# Shaping a nanobody against a Bacillota regulator

A tyrosine near the end of a helix is the one aromatic residue in a site otherwise made of lysines, asparagines, a glutamate, a serine and a few aliphatic side chains. The site belongs to a putative transcriptional regulator from Bacillota, and the binder is a 117-residue nanobody. All structures and outcomes here come from computation, and none is measured.

Target: MKNKIREIRKNKSITQTELANSIGISRPYLSDIERGVANPGGDIIIKIANYLNLLVEEIFFTNHVNHDEQKENPKYKNHVI

Starting nanobody: QVQLQESGGGLVQPGGSLRLSCAASGFTFSTYVMRWYRQAPGEEREFVAFINRSSSFINYADSVKGRFTISRDNGKNTLYLQMNSLKPEDTAVYFCVADDGISRPSWGQGTQVTVSS

Folding the sequences together gives this model.
Amino acid sequence: MKNKIREIRKNKSITQTELANSIGISRPYLSDIERGVANPGGDIIIKIANYLNLLVEEIFFTNHVNHDEQKENPKYKNHVI
Amino acid sequence: QVQLQESGGGLVQPGGSLRLSCAASGFTFSTYVMRWYRQAPGEEREFVAFINRSSSFINYADSVKGRFTISRDNGKNTLYLQMNSLKPEDTAVYFCVADDGISRPSWGQGTQVTVSS
Repeated sequence: MKNKIREIRKNKSITQTELANSIGISRPYLSDIERGVANPGGDIIIKIANYLNLLVEEIFFTNHVNHDEQKENPKYKNHVI
Repeated sequence: QVQLQESGGGLVQPGGSLRLSCAASGFTFSTYVMRWYRQAPGEEREFVAFINRSSSFINYADSVKGRFTISRDNGKNTLYLQMNSLKPEDTAVYFCVADDGISRPSWGQGTQVTVSS
């Protein structure tokens, strides 16, 4: 699952250890998520979005969504409060 | 523009309690997620607690779980940290941090907490 977690996290000066602890997962599992080799469940996706204070679609992308055409169209976002 | 002022720090004996406050102004407090961090002399900063906009998602560092409680009052633009059963290792400067998701997070000046016999 493609995402911008590493980019966003680094811009906020948040370490992998801090983010992993804050959302209740292991640091190695967060590393796999950031690299796009793990597909986290919906509850983990929501916790990441809450922690970073961003919409899920501002962080995560799907392969069935054309990356260029859909990334700039907010109609597909699910907002988590 | 983001203004954060921590208060409520001080000297307390082990096993004691303190309540920290962080008064916020210059922004729409209810649209920010909030964090507490702490830093002891010569140490890197350490995550303490997190609260989202609506208080529906809260998390703590393992070292403080069961002893500390984060809360917020969006009507008063104030973040709180209730600290119970304080230990010498809780001695640090405590920082309030505000994050709108888009900008670099904003940090308060910090308040000193000292736990000593």

Residues are numbered sequentially along each chain, without an antibody numbering scheme. That tyrosine is the target's Tyr51, and the nanobody initially meets it with Arg35, Phe47 and Phe50. Every change is made in the nanobody, and each variant is compared with the template, the best design so far.

## 1. F57V

F57V is far inferior to the template by the score. Phe57, in CDR2, rests against the target's Lys47 and Asn50, whereas valine only grazes Asn50 and Ile81. The pose shifts, and the binder's Phe47 and Arg53 lose contacts with the target's Ser22 and Asn53, respectively. Valine is probably too short to reach across this patch.

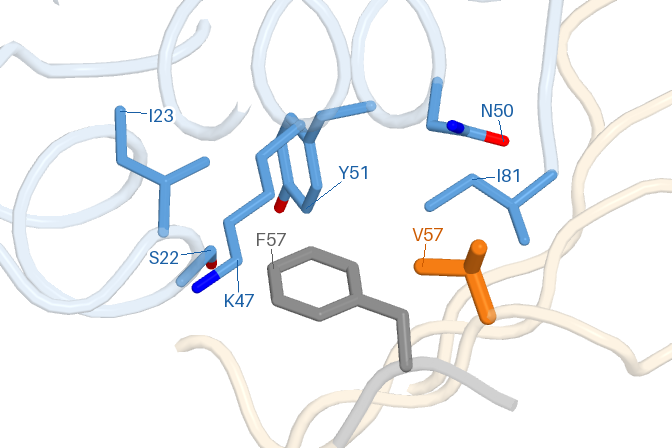
F57V beside target Lys47, Asn50 and Tyr51, with the old side chain gray, the new one orange and target residues blue. Only one of the repeated predictions is pictured each time, with dashes for its possible hydrogen bonds; the discussion ignores those that don't recur across predictions.

## 2. R35V

With R35V, the score marks the variant as far inferior. Arg35, in CDR1, lies against the target's Tyr51 and hydrogen-bonds to both its backbone and its side chain. Valine has neither the reach nor the polar tip to do this, which may be why no reliable binding pose emerges.

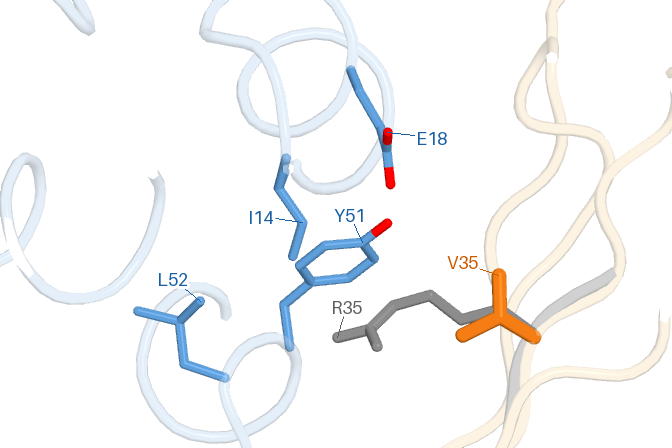
R35V overlaid on the template's pose, near target Glu18 and Tyr51.

## 3. R35F

R35F is also far inferior by the score. The model again cannot place the nanobody with confidence. A phenyl ring restores bulk but none of arginine's hydrogen bonds to the target's Tyr51, so size alone seems insufficient here.

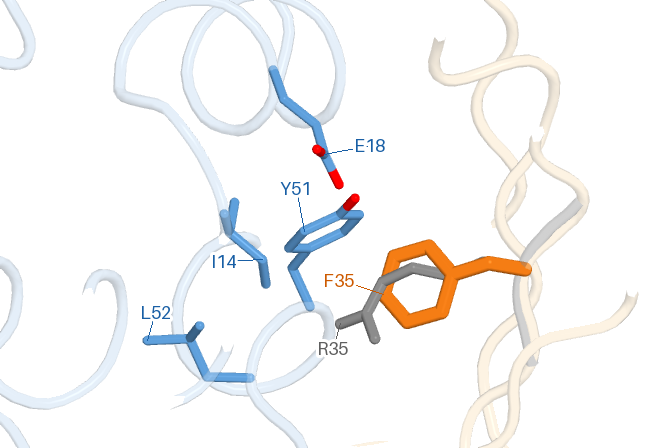
R35F overlaid on the template's pose, near target Ile14, Glu18 and Tyr51.

## 4. F50S

By the score, F50S is far inferior. The CDR2 ring of Phe50 covers the target's Asn50 and Tyr51, and with serine the docking becomes uncertain. Removing so much nonpolar surface likely leaves a gap beside the tyrosine.

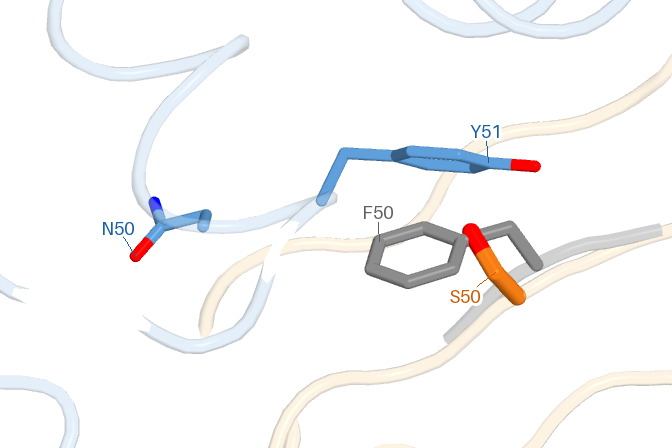
F50S with target Asn50 and Tyr51.

## 5. N52W

The N52W variant comes out far inferior by the score. The binder's Asn52, in CDR2, forms a hydrogen bond with the target's Asn50. Tryptophan yields no dependable pose, plausibly because its double ring cannot fit where a small amide makes that bond.

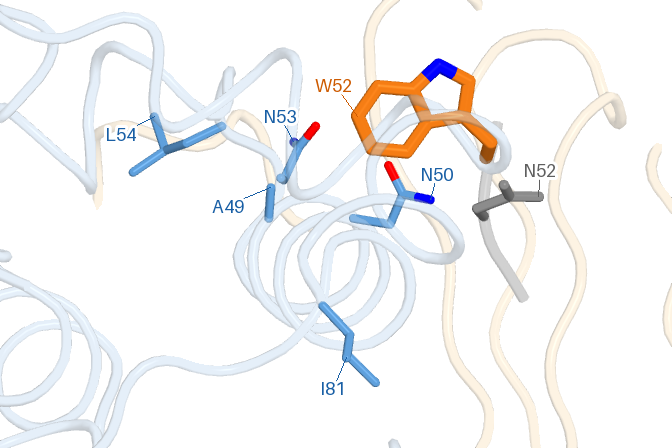
N52W near target Asn50, Asn53 and Leu54.

## 6. P105E

P105E gives a far inferior score. Pro105, in CDR3, sits against the target's Lys12. Glutamate might seem a natural partner for lysine, yet no convincing complex is predicted. The binder's Asp99 already pairs with that lysine, so a second negative charge may be unwelcome, though this is a guess.

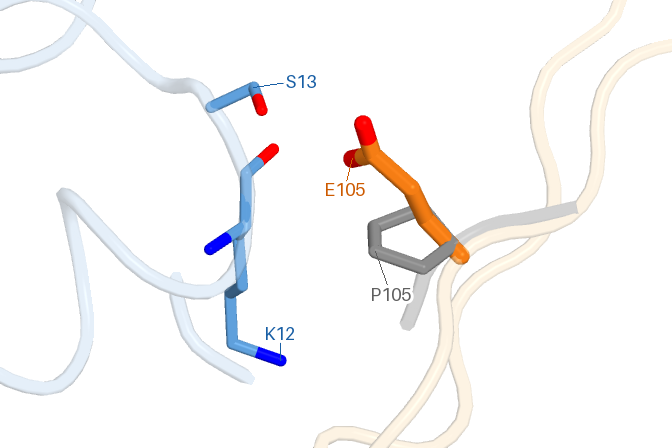
P105E overlaid on the template's pose, beside target Lys12 and Ser13.

## 7. V33A

V33A is superior by the score and becomes the template. Alanine at this CDR1 position touches the target's Asn53, just as valine does. Elsewhere, the binder's Phe57 gains contact with the target's Tyr51, while Arg35 gives up its hydrogen bond to that tyrosine's side chain and Phe47 leaves the target's Ser22. A smaller residue may let the surfaces settle together, but these mixed changes do not clearly explain the gain.

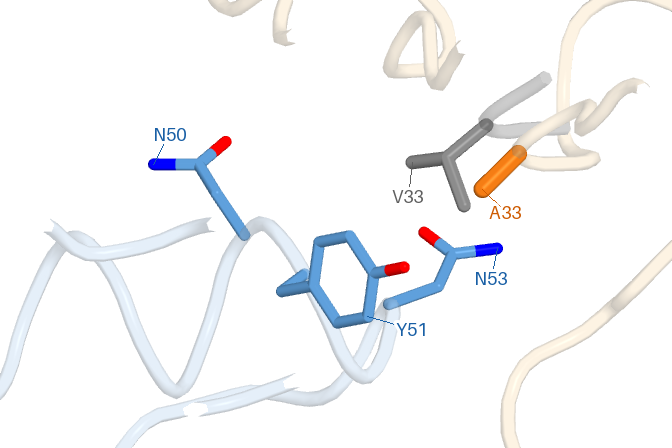
V33A with target Asn50, Tyr51 and Asn53.

## 8. F57M, D100S, I102L and S103G

Together, F57M, D100S, I102L and S103G are superior by the score, and all four enter the template. Met57 keeps the ring's contacts with the target's Lys47, Asn50 and Tyr51, consistent with a need for reach at this position.

In CDR3, three residues that only brush the target give way to ones that engage it. Ser100 makes a backbone hydrogen bond to the target's Asn53, Leu102 leans on its Leu54, and Gly103 makes a backbone hydrogen bond to its Asn11. The binder's Arg35 also gains a salt bridge with the target's Glu18, although Phe50 loses touch with the target's Asn50. No single change can be given the credit.

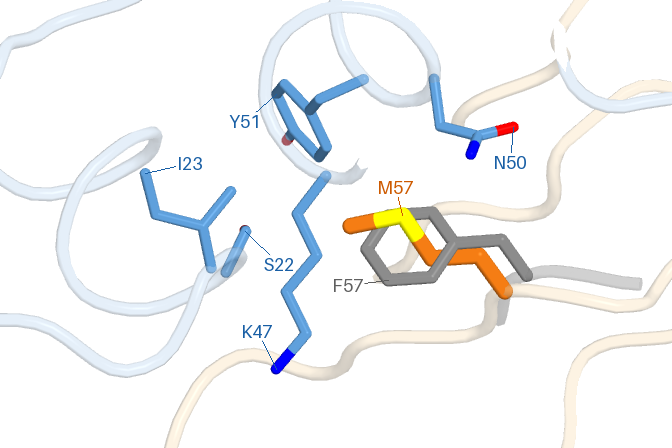
F57M with target Lys47, Asn50 and Tyr51.

## 9. A33P, S54I, N59G and D99L

Combining A33P, S54I, N59G and D99L makes a variant far inferior by the score. It has no trustworthy pose. Leucine cannot reproduce Asp99's salt bridge to the target's Lys12, and glycine removes the side chain with which Asn59 grips the target's Ser22. Proline constrains the backbone beside the target's Asn53, while the binder's Ser54 has no stable contact to lose. Several causes are plausible, and this variant cannot separate them.

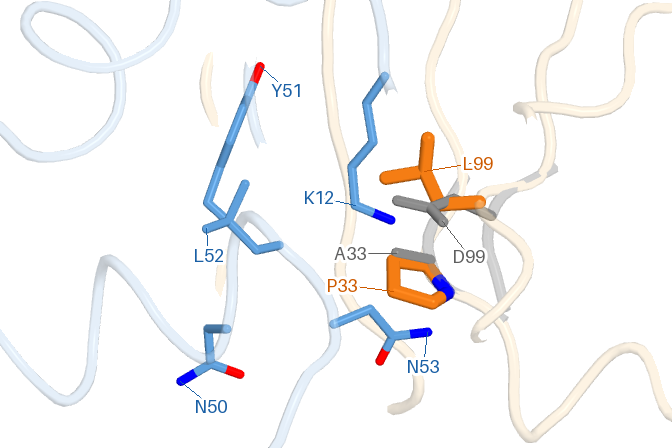
D99L and A33P overlaid on the template's pose, near target Lys12, Tyr51 and Asn53.

## 10. F50P, N52D, N59P and S100P

The score rates the set of F50P, N52D, N59P and S100P far inferior. The three prolines still meet the target's Tyr51, Ser22 and Asn53, respectively, but the hydrogen bond from position 59 to Ser22 is gone, and Asp52 hardly reaches the target's Asn50.

As the nanobody shifts, its Ile58 picks up the target's Ser22 and Tyr51. Meanwhile Arg35 loses its hold on Tyr51, and Met57 leaves the target's Lys47. The new packing apparently cannot make up for these losses.

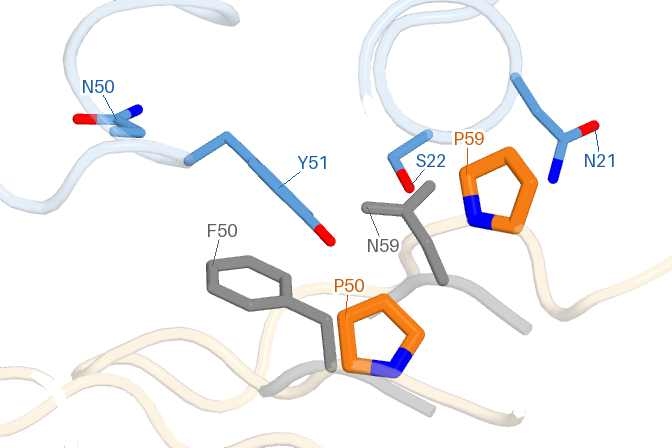
N59P and F50P with target Ser22, Asn50 and Tyr51.

## 11. R53N, S56D, S100F and G103A

A variant carrying R53N, S56D, S100F and G103A is far inferior by the score. In its altered pose, binder position 53 bonds to the target's Asn78 instead of Asn53, and position 56 remains without a lasting contact. Phe100 loses the backbone bond to the target's Asn53, and Ala103 only skims the target's Asn11.

The binder's Leu102 finds the target's Ile8, but Thr31 also lets go of the target's Asn53, and Arg35 loses both its salt bridge and its packing on the target's Tyr51. The loss of three bonds to one asparagine may matter, whichever change is responsible.

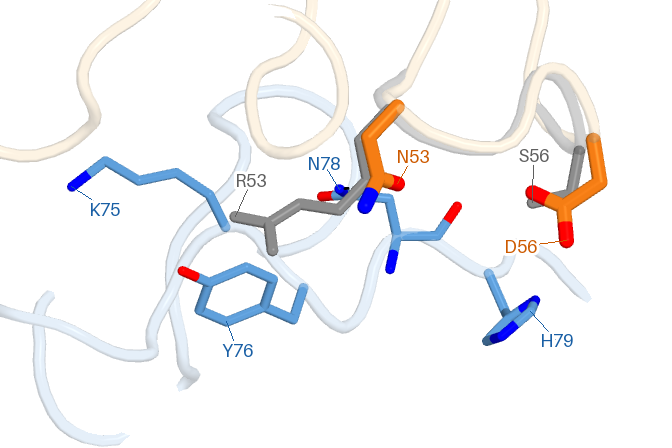
R53N and S56D, with the template overlaid on the variant's pose, near target Tyr76, Asn78 and His79.

## 12. N59F

On its own, N59F is far inferior by the score. Asn59, in CDR2, nestles against the target's Ser22 and hydrogen-bonds to its backbone. Phenylalanine leaves the binding mode unresolved. Like glycine and proline, it has no polar side chain, which suggests that this hydrogen bond is valuable.

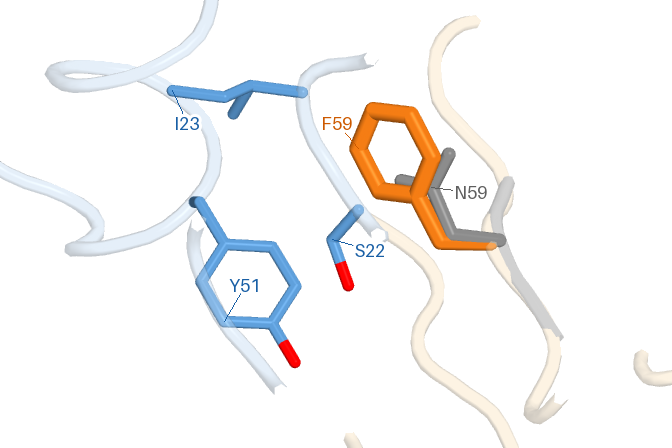
N59F overlaid on the template's pose, near target Ser22, Ile23 and Tyr51.

## 13. D99E

D99E proves far inferior by the score. Glutamate keeps all of this CDR3 aspartate's contacts: packing and a salt bridge with the target's Lys12, and a backbone hydrogen bond to its Asn53. However, the binder's Gly103 switches its backbone bond from the target's Asn11 to Lys12, and Arg35 loses its salt bridge to the target's Glu18. The extra methylene may disturb the surrounding fit, though the contacts only partly account for so large a drop.

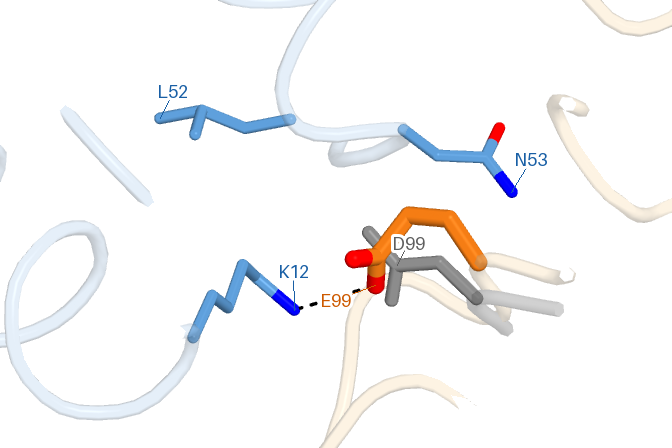
D99E with target Lys12, Leu52 and Asn53.

## 14. F50I

F50I is far inferior to the template by the score. Isoleucine still touches the target's Tyr51, but the binder's Arg35 loses its packing and backbone bond there and contacts the target's Ile14 instead. The binder's Asn52 also loses its bond to the target's Asn50. A flat ring seems to support these neighbors in a way that a branched side chain cannot.

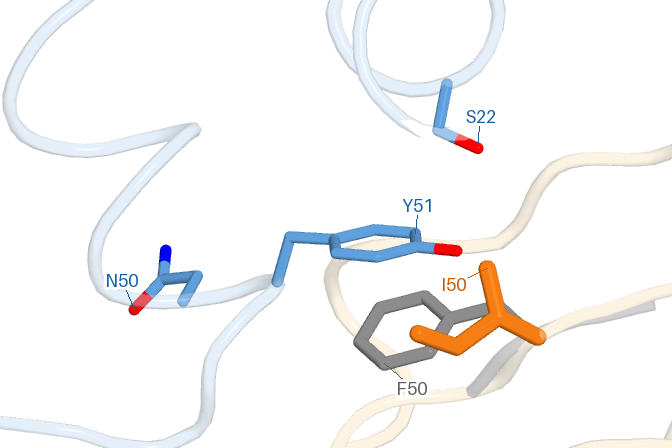
F50I with target Ser22, Asn50 and Tyr51.

## 15. P105Q

By the score, P105Q is superior, and it joins the template. Glutamine keeps proline's packing against the target's Lys12 and adds a hydrogen bond to that residue's backbone. The binder's Arg35 regains its bond to the target's Tyr51 side chain, while Gly103 releases the target's Asn11.

The contrast with glutamate is instructive, although that change is tested on an earlier template. The two side chains are similar in shape, but only the amide can donate a hydrogen bond to a backbone carbonyl, which may explain the difference.

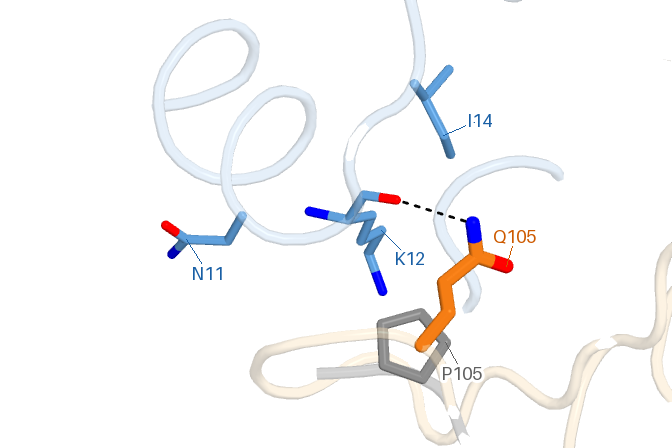
P105Q with target Asn11, Lys12 and Ile14.

## 16. F50Y

F50Y is inferior by the score. Tyrosine preserves the packing on the target's Tyr51 and adds a hydrogen bond to the backbone of its Asn50, but the binder's Met57 loses contact with Tyr51. The setback is smaller than with serine or isoleucine, which fits a preference for a ring. The added hydroxyl may cost more in fit than its bond returns.

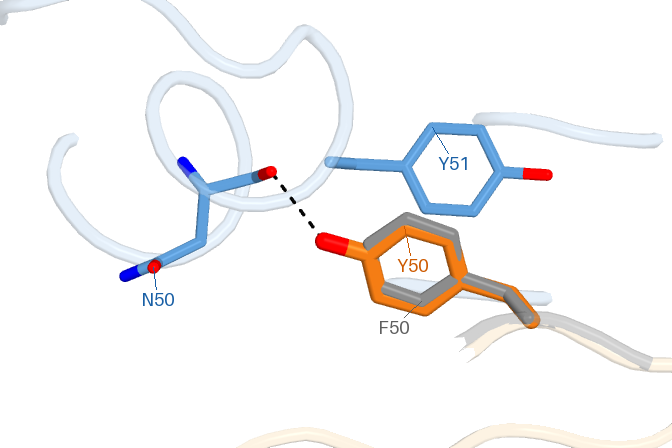
F50Y with target Asn50 and Tyr51.

## What this target wants

The best design is variant 15, which carries V33A, F57M, D100S, I102L, S103G and P105Q. It is far superior to the starting nanobody by the score, and its interface is predicted with confidence.

Final nanobody: QVQLQESGGGLVQPGGSLRLSCAASGFTFSTYAMRWYRQAPGEEREFVAFINRSSSMINYADSVKGRFTISRDNGKNTLYLQMNSLKPEDTAVYFCVADSGLGRQSWGQGTQVTVSS

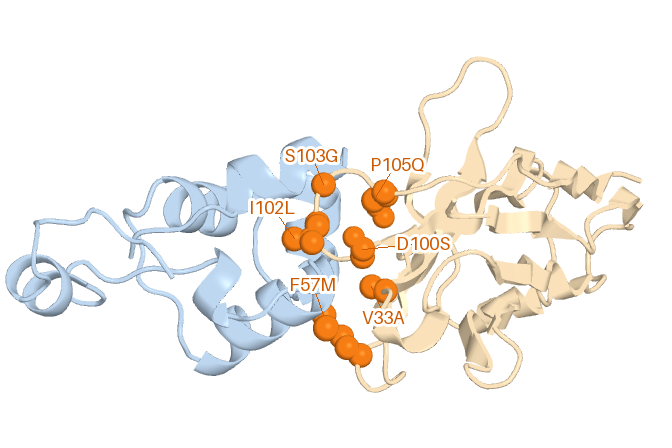
The final complex, with the target pale blue, the nanobody pale orange and side chains that differ from the start as orange spheres.

Around the target's Tyr51, the predictions favor three binder side chains: arginine at 35, which hydrogen-bonds to the tyrosine and pairs with the target's Glu18; phenylalanine at 50; and a long nonpolar residue such as methionine at 57. The framework's Tyr37 and Phe47 also meet Glu18, though neither is varied.

The target's polar groups appear to need closely sized partners. Binder asparagines at 52 and 59 bond to the target's Asn50 and Ser22. At the target's Lys12, the predictions favor aspartate at 99 and a neutral glutamine at 105, alongside a backbone bond from Gly101. The target's Asn53 takes hydrogen bonds from the binder's Thr31, Arg53, Asp99 and Ser100, with a small alanine at 33 beside it.

The predictions argue against nonpolar replacements at 35, losing the ring at 50 or adding a hydroxyl to it, a short side chain at 57, bulky aromatics at 52 or 59, and glutamate at 99 or 105.